Reading the interface of a minibinder for a putative pterin-4-alpha-carbinolamine dehydratase

A tryptophan on a strand was the most distinctive residue of the binding site on this target, a putative pterin-4-alpha-carbinolamine dehydratase. Beside it ran a helix rich in phenylalanine. All structures and binding outcomes described here came from computation, and none was measured.

Target sequence: MRPEKLDAAAIAEHLHKMEGWVLAEDGGSIWKTFRFKTFAEAFTFMTQCAFAAEKLNHHPEWFNVYNKVDVTLSTHDADGLTELDFKLAAKMDQAAEGRMPDHM

Starting binder, 85 residues: YRLTAGELAQINVEFEAFWEEQFPVAVEAYRQQVAEDEELKAALAGLGEAEKQAVYEQQIREFFAKYYENFRQSYIRYKTRLLSQ

The two are predicted to dock like this:
């Protein structure tokens, strides 16, 4: 089942409910940088996100350096953003809860 | 900062130990995810506890194989940064 590409109004509505996610200039992806206190916490975050990604059958583009995880979400089949991108984004925020420094 | 061959070898040994320590942690985390997800619970409902444990371990082995090199390189960068201080 292929998810439908979201229009700008739906994207804006999702982003309004979230913190830290940034819409790319072309409107086709969202991105966020997660920072943790330690490498082990970044590793634990990625592990939990991978479980969520496998369940959703929807995977992020991401890169881990030390305590930082750079994440980009998009739906290539839709050539843009879909509900799956925002579902995964919410799971990633949930996995990061309590592991990040108080200031971002 | 540039690692010596000896420093790199030691860091790889330390990573292997860290990686092995993470396996049971990841297995338990996956078990907890299954316990909180009705769809996953239903998928495994016909299995005994030993069979369920084998499923959890296989999922984590596949995850670990997929991400091993990514995390090893990240660990090397982490330790290199510490040595540069």
């Amino acid at each position: 089942m292929r998810p439908e590409k979201l229009d700008a109004a739906a994207i804006a509505e999702h982003l309004h409910k979230m913190e830290g996610w940034v819409l790319a200039e072309d409107g086709g992806s969202i991105w966020k940088t997660f920072r943790f206190k330690t490498f082990a916490e970044a590793f634990t975050f990625m592990t939990q996100c991978a479980f969520a990604a496998e369940k959703l059958n929807h995977h992020p583009e991401w890169f881990n350096v030390y305590n930082k995880v750079d994440v980009t979400l998009s739906t290539h089949d839709a050539d843009g953003l879909t509900e799956l991108d925002f579902k995964l984004a919410a799971k990633m925020d949930q996995a990061a809860e309590g592991r990040m420094p108080d200031h971002m | 900062y540039r690692l010596t061959a000896g420093e790199l070898a030691q860091i790889n040994v330390e990573f292997e130990a860290f990686w092995e320590e993470q396996f049971p942690v990841a297995v338990e985390a996956y078990r907890q995810q299954v316990a909180e997800d009705e769809e996953l619970k239903a998928a495994l409902a016909g299995l005994g506890e030993a069979e369920k444990q084998a499923v959890y371990e296989q999922q984590i082995r596949e995850f670990f194989a997929k991400y091993y090199e990514n995390f090893r390189q990240s660990y090397i960068r982490y330790k290199t940064r510490l040595l540069s201080q």

The binder met the target mainly through helices 1 and 3. Each variant was made from the best design so far and compared with it, and its mutations were carried forward only if the prediction improved. Target residues are labelled as such, and all others belong to the binder.

1. I60V/Y67K/F71Y changed helix 3, where I60 touched target F51, Y67 touched target W62, and F71 lay against target F39, F43 and M46. Predicted binding was about the same, so the starting design stayed. V60 only grazed target F51, K67 found no steady partner, and Y71 still met target F43 and M46. Elsewhere, S74 lost a hydrogen bond while A29 and F63 gained packing, so gains may have balanced losses.

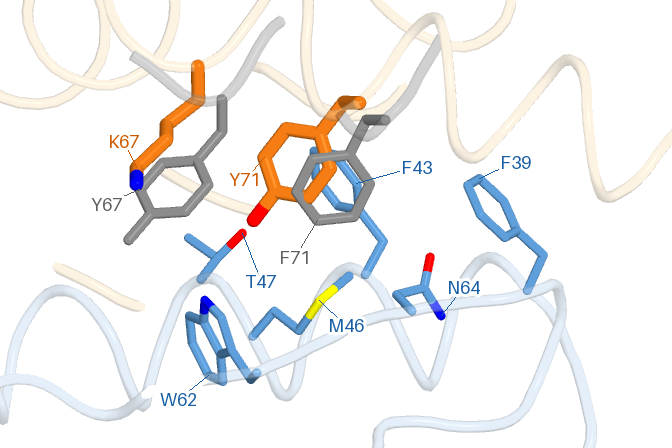
F71Y and Y67K near target F43, M46 and W62, with old side chains gray, new ones orange and target residues blue. Here and below, any dashes link polar atoms that lie close in one sampled model; the description keeps to bonds found in a majority of the models.

2. In A29E/Y30F/F71D, the helix 1 residues A29 and Y30 had respectively brushed and rested on target F51, while F71 had sat among target F39, F43 and M46. The variant was expected to be a weaker binder and was dropped. It could not be placed reliably on the target. Putting a charged aspartate against hydrophobic side chains was a plausible cost, although the other mutations may have contributed.

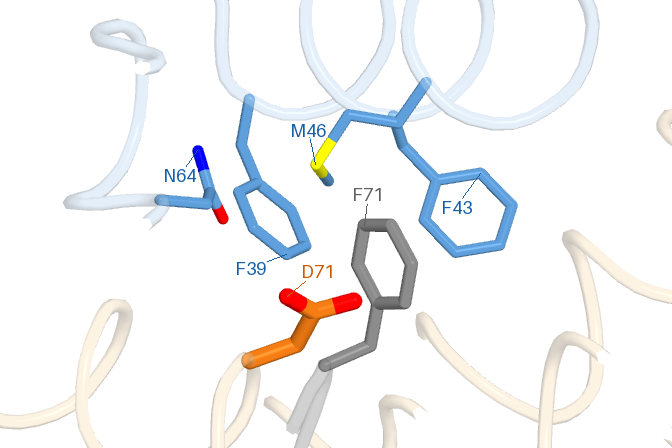
F71D beside target F39, F43 and M46.

3. F18W enlarged a helix 1 ring that lay against target F39, A40 and F43. The mutation was computed to be neutral and was not kept. Tryptophan touched the same residues, suggesting that there was room for a larger ring but little more for it to cover.

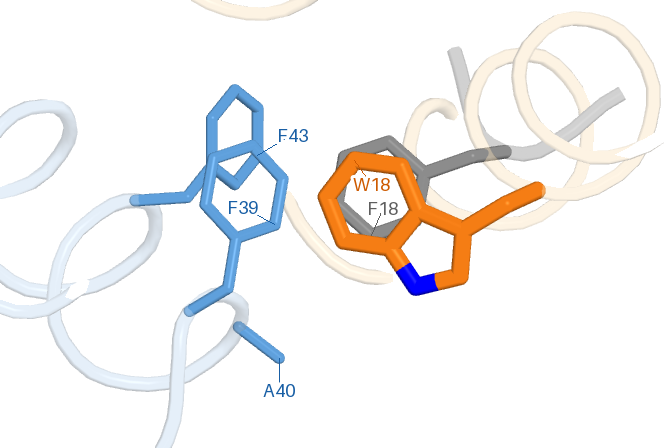
F18W with target F39, A40 and F43.

4. E39M/Y67A/F71L replaced a helix 2 glutamate that formed a salt bridge with target K55, the tyrosine on target W62, and the phenylalanine on target F39, F43 and M46. The combination was computed to be unfavorable and was set aside. No dependable model of the complex emerged. Losing a charge pair and aromatic surface together may have removed too much support.

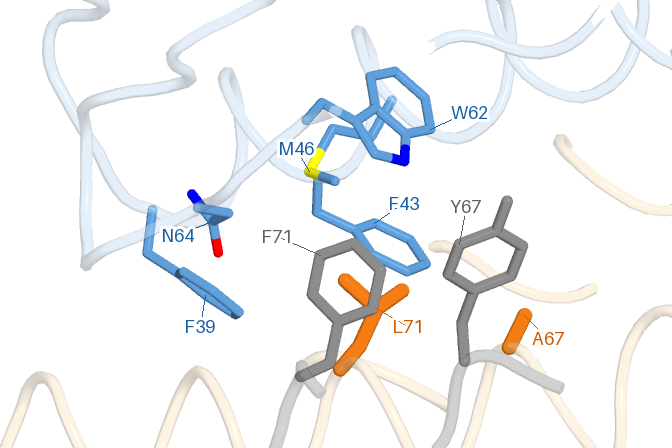
F71L and Y67A near target F39, F43, M46 and W62.

5. Y67L alone exchanged the helix 3 ring on target W62 for a branched aliphatic side chain. The variant was expected to bind about as well as the starting design, which remained in place. The binder shifted: L67 met target T47, F15 and A26 reached target F39 and F43 respectively, and F63 took over from I60 on target F51. This rearrangement may have compensated for the missing ring.

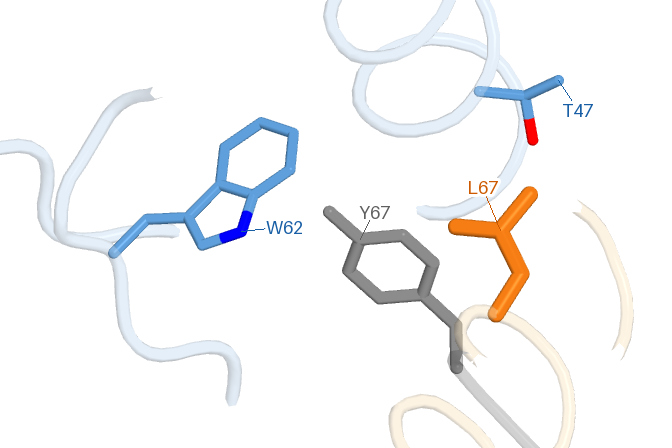
Y67L with target T47 and W62.

6. Y75F removed the hydroxyl from a helix 3 tyrosine resting on target F39. Computed binding was essentially unchanged, and the mutation was left behind. The ring kept its partner, though S74 lost its packing against target N64. The hydroxyl therefore seemed to add little.

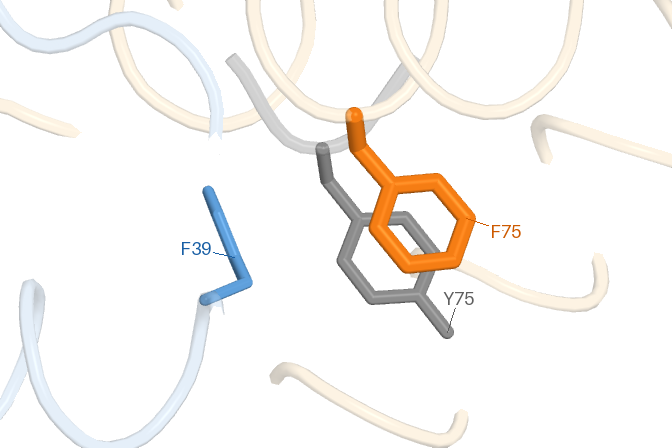
Y75F next to target F39.

7. S74Y/R81Y altered the later turns of helix 3. S74 had touched target F39 and hydrogen-bonded to target N64, and R81 had leaned on target Y66. Expected to be a stronger binder, this variant became the best design so far. Y74 lay against target M46 and hydrogen-bonded to target W62, while Y81 covered target V65 and Y66. A29 also gained a backbone hydrogen bond with target Q48, and Y67 left target W62. Added aromatic packing may have helped, but this variant could not separate the two tyrosines.

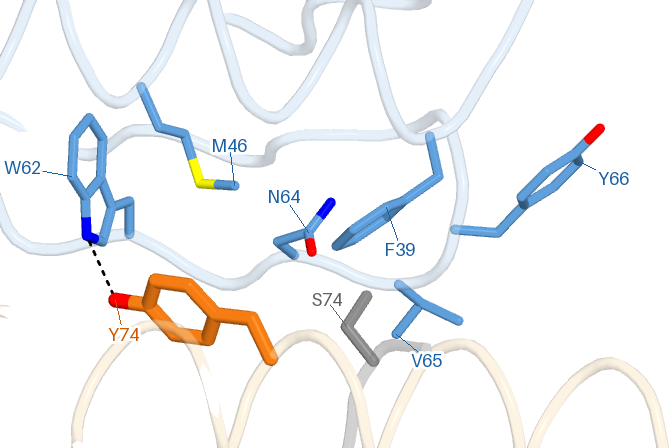
S74Y among target F39, M46, W62 and N64.

8. Q22V/Y75L/Y78M replaced Q22 of helix 1, which touched target F43, and two helix 3 tyrosines on target F39, of which Y78 also reached target Y66. The set was computed to be strongly unfavorable and was discarded. The binder's position became uncertain, leaving no contacts to interpret. Leucine and methionine may have been poor substitutes for flat rings around target F39, and valine generally suits a helix less well than glutamine.

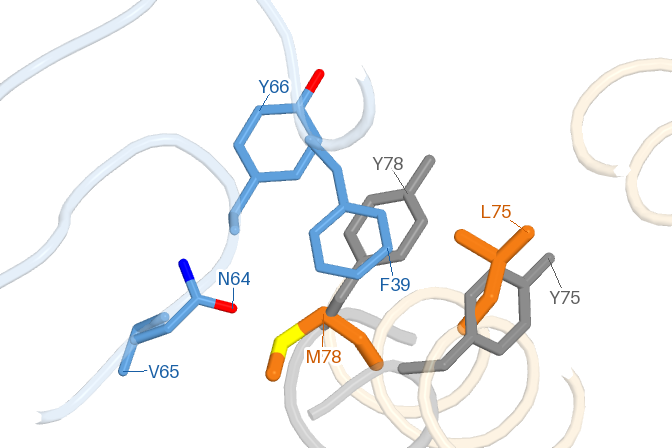
Y78M and Y75L near target F39 and Y66.

9. F63L trimmed a helix 3 side chain that contacted target T47, A50 and F51. It was computed to be favorable and joined S74Y/R81Y in the best design so far. Leucine kept the same partners, while K66 reached target E54 and I60 lost touch with target F51. The smaller hydrophobic group probably fitted more comfortably against the target helix.

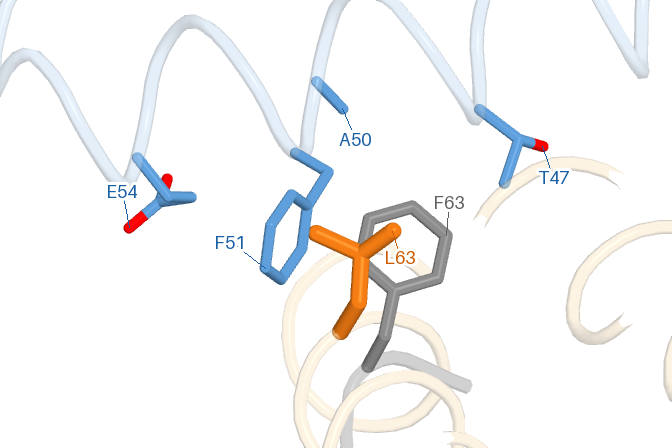
F63L facing target T47, A50, F51 and E54.

10. Q33Y replaced a helix 1 glutamine that touched target Q48 and hydrogen-bonded to its backbone. Predicted binding held level, so glutamine stayed. Y33 settled on target F51, as did A29 and I60, but R77 lost its hydrogen bond to the backbone of target N64. Hydrogen bonds appeared to have been traded evenly for hydrophobic contact.

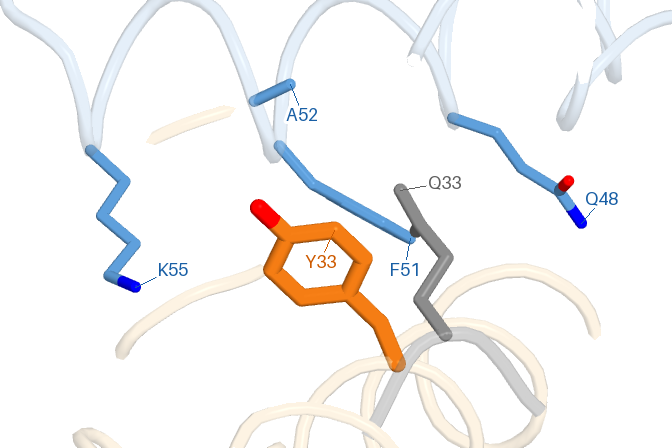
Q33Y near target Q48 and F51.

11. L40Y put a ring on helix 2 where leucine had rested against target K55. The variant was expected to be neither a stronger nor a weaker binder and was not adopted. Y40 touched target F51 and K55, and E39 gained a salt bridge with target K87, while Y74 left target F39. The added contacts may have been too peripheral to matter.

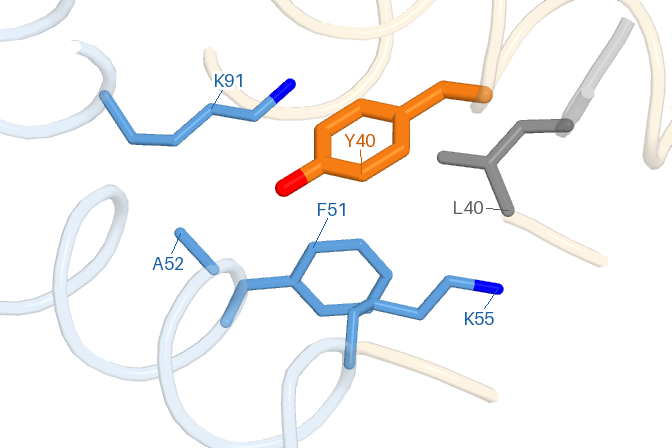
L40Y beside target F51 and K55.

12. E36N/F71W/Y74W changed a helix 1 glutamate that skimmed target Q94, along with two helix 3 rings. F71 had met target F43 and M46, and Y74 had contacted target F39, M46 and N64 and hydrogen-bonded to target W62. The result was expected to be a much weaker binder and was dropped. N36 had no steady partner, W71 kept the old contacts, and W74 kept only target M46 and N64. R77 also came away from target F63 and V65. Two bulky indoles a helical turn apart may have crowded the interface.

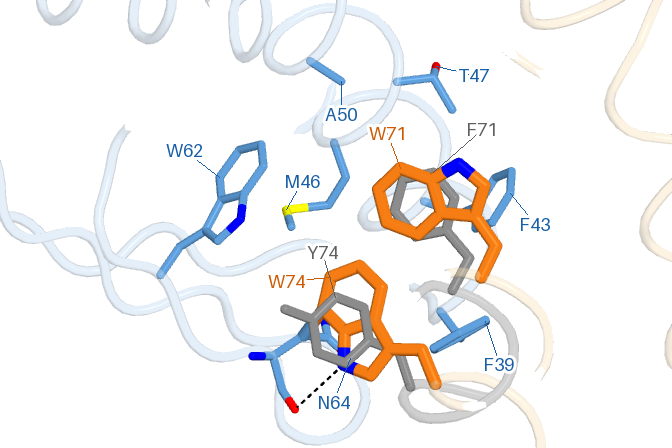
Y74W and F71W among target F39, F43, M46, W62 and N64.

13. Y81G removed the helix 3 side chain that covered target V65 and Y66. This was computed to be unfavorable, and tyrosine was retained. Glycine made no lasting contact with the target. The result suggested that Y81 packing was useful, although glycine's tendency to loosen helices could also have played a part.

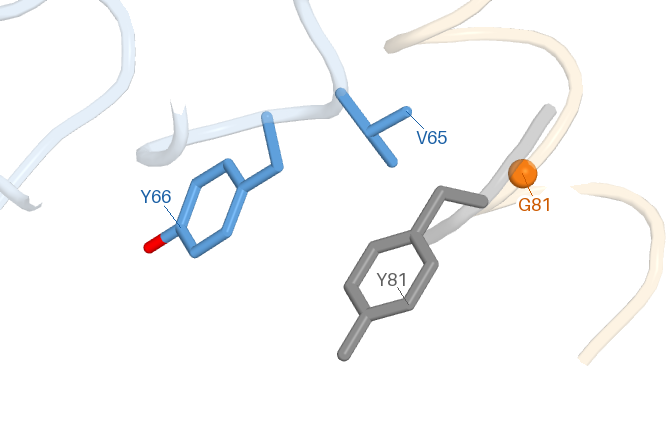
Y81G with target V65 and Y66.

14. V25A/Q32K changed two helix 1 residues: V25 scarcely reached target T44, and Q32 had no steady partner. The variant was expected to be a weaker binder and was not carried forward. Neither new side chain engaged the target. Among other shifts, D37 lost a salt bridge with target K91 and L40 left target K55. Contacts at the mutated positions did not explain the outcome.

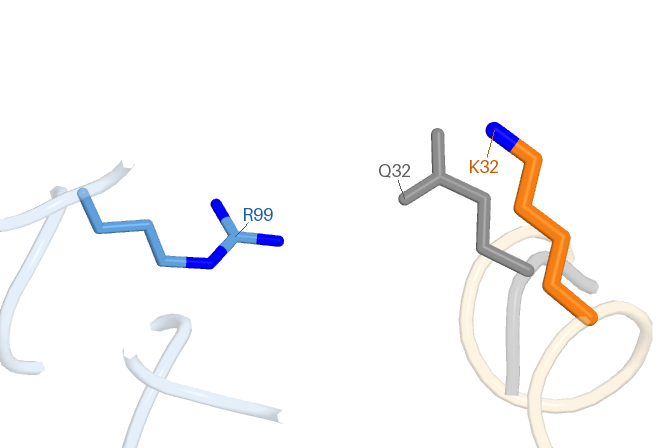
Q32K shown with target R99.

15. Y74A cut back the helix 3 tyrosine that touched target F39, M46 and N64 and hydrogen-bonded to target W62. The mutation was computed to be favorable and entered the best design so far. Alanine only brushed target F39 and N64, and R77 lost contact with target V65, so the contacts did not account for the gain. Relief of crowding or alanine's preference for helices might have. In hindsight, R81Y was the likelier source of the improvement in variant 7.

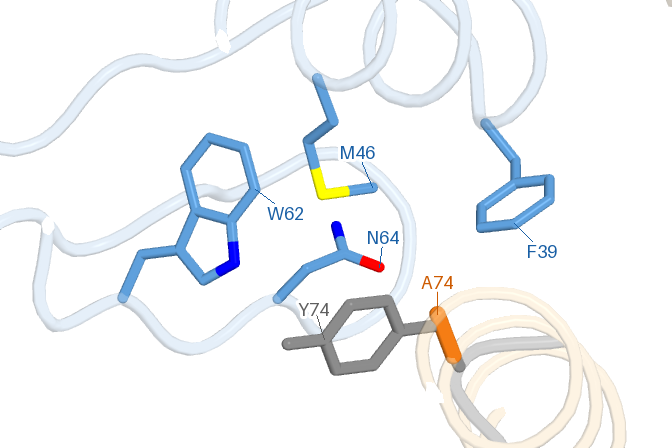
Y74A near target F39, M46, W62 and N64.

16. In A29L/I60A/A74S, A29 of helix 1 had touched target Q48 and made a backbone hydrogen bond with it. On helix 3, I60 had no steady partner by then, and A74 lightly touched target F39 and N64. This variant was expected to be a stronger binder, and all three mutations were kept. L29 spread across target T44, T47, Q48 and F51, A60 grazed target F51, and the restored S74 hydrogen-bonded to target N64. A26 and Q33 also closed on target F51. Leucine filling spare space was an attractive explanation, but its effect was not isolated.

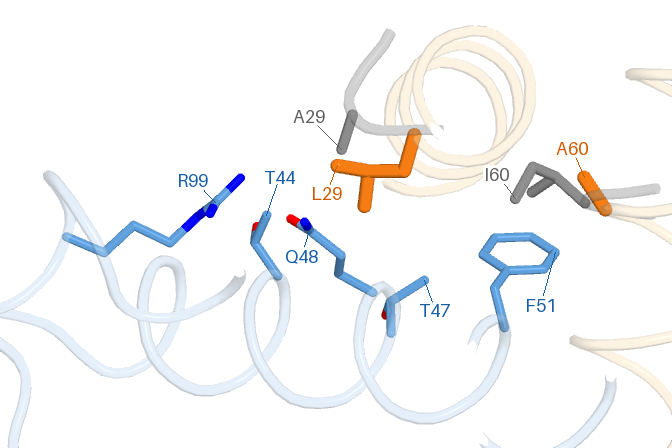
A29L and I60A around target T44, T47, Q48 and F51.

17. L63F returned the original ring to helix 3, where leucine was touching target A50 and F51. The reversal was computed to be strongly unfavorable, so leucine stayed. Phenylalanine kept those partners and added target T47, showing that extra contact need not mean a better fit. Together with variant 9, this suggested that the ring was too bulky or rigid for the space.

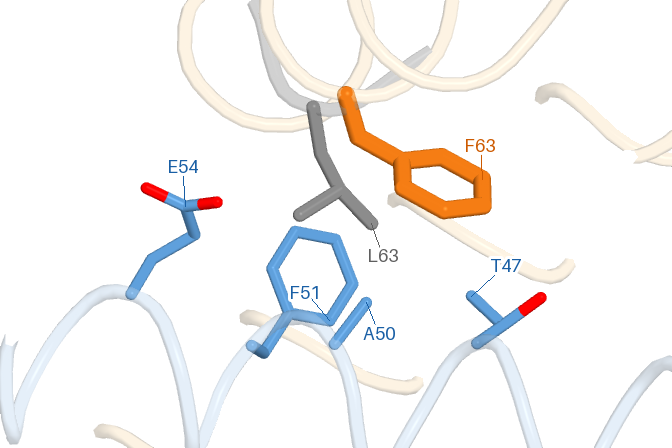
L63F facing target T47, A50 and F51.

18. F18I/F71I/Y78P replaced three rings: F18 of helix 1 on target F39 and F43, and, in helix 3, F71 on target F43 and M46 and Y78 on target F39 and Y66. A much weaker binder was expected, and the variant was set aside. I18 kept only target F39, I71 kept only target F43, and P78 met target V65 and Y66. Reduced aromatic packing and proline's disruption of helical hydrogen bonding were both plausible causes.

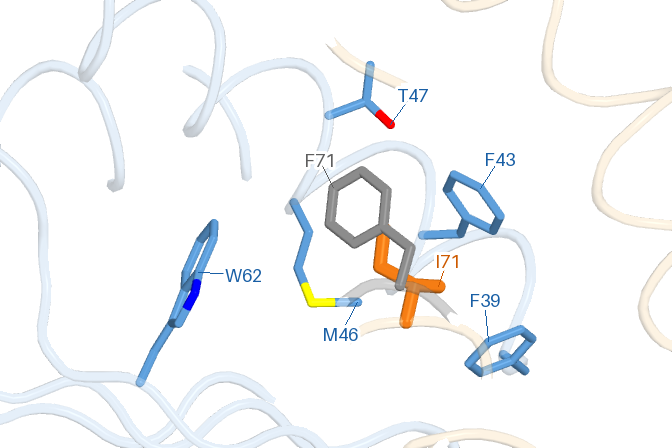
F71I near target F39, F43 and M46.

19. E39L replaced the helix 2 glutamate that paired with target K55. It was computed to make no real difference and was not kept. Leucine found no steady partner. The salt bridge seemed dispensable, perhaps because D37 in the preceding loop could pair with the same lysine.

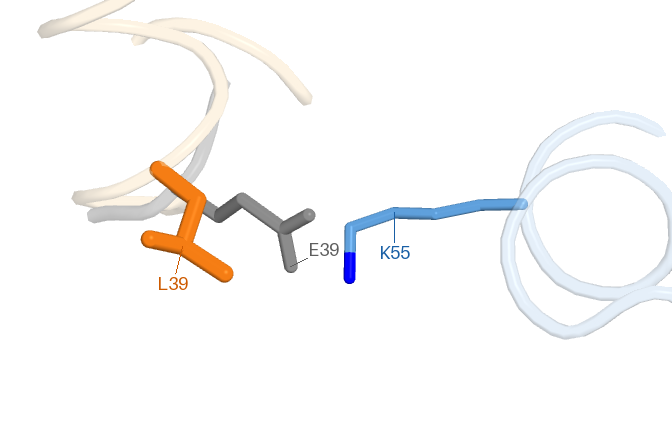
E39L beside target K55.

The best design overall was variant 16, which differed from the start by A29L/I60A/F63L/R81Y, position 74 having returned to serine. It was expected to be a much stronger binder than the starting design, and its interface was predicted with confidence.

Final sequence: YRLTAGELAQINVEFEAFWEEQFPVAVELYRQQVAEDEELKAALAGLGEAEKQAVYEQQARELFAKYYENFRQSYIRYKTYLLSQ

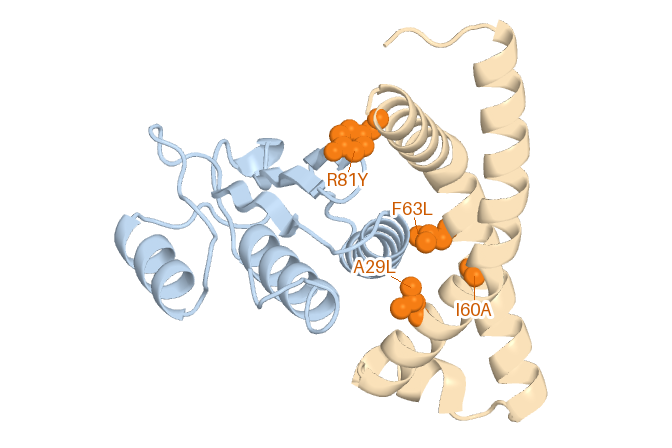
The whole final complex, with the target pale blue, the binder pale orange and side chains that differ from the start as orange spheres.

For this target, the predictions favored a broad hydrophobic face on helices 1 and 3, with side chains sized to their surroundings. Aromatic residues at binder positions 18, 19, 71, 75 and 78 gathered around target F39 and F43, and tyrosine at 81 covered target V65 and Y66. Near target F51, leucine was clearly preferred to phenylalanine at 63, and leucine at 29 belonged to a favorable combination. Position 74 did best with a small residue, alanine or serine. Polar contacts completed the modelled interface: N70 with target W62, S74 and R77 with target N64, K66 and Y67 with target E54, and D37 and E39 with target K55. Of these, Y67 and E39 could each be replaced without apparent cost.

The predictions argued against glycine at 81, bulky rings at 63 or 74, and the V25A/Q32K pair. They also disfavored combinations that stripped several aromatic rings, placed proline in helix 3, or put aspartate, an aliphatic residue or tryptophan at 71, though those effects were never isolated. Above all, they favored keeping the aromatic cluster intact and matching the neighboring side chains to the available space.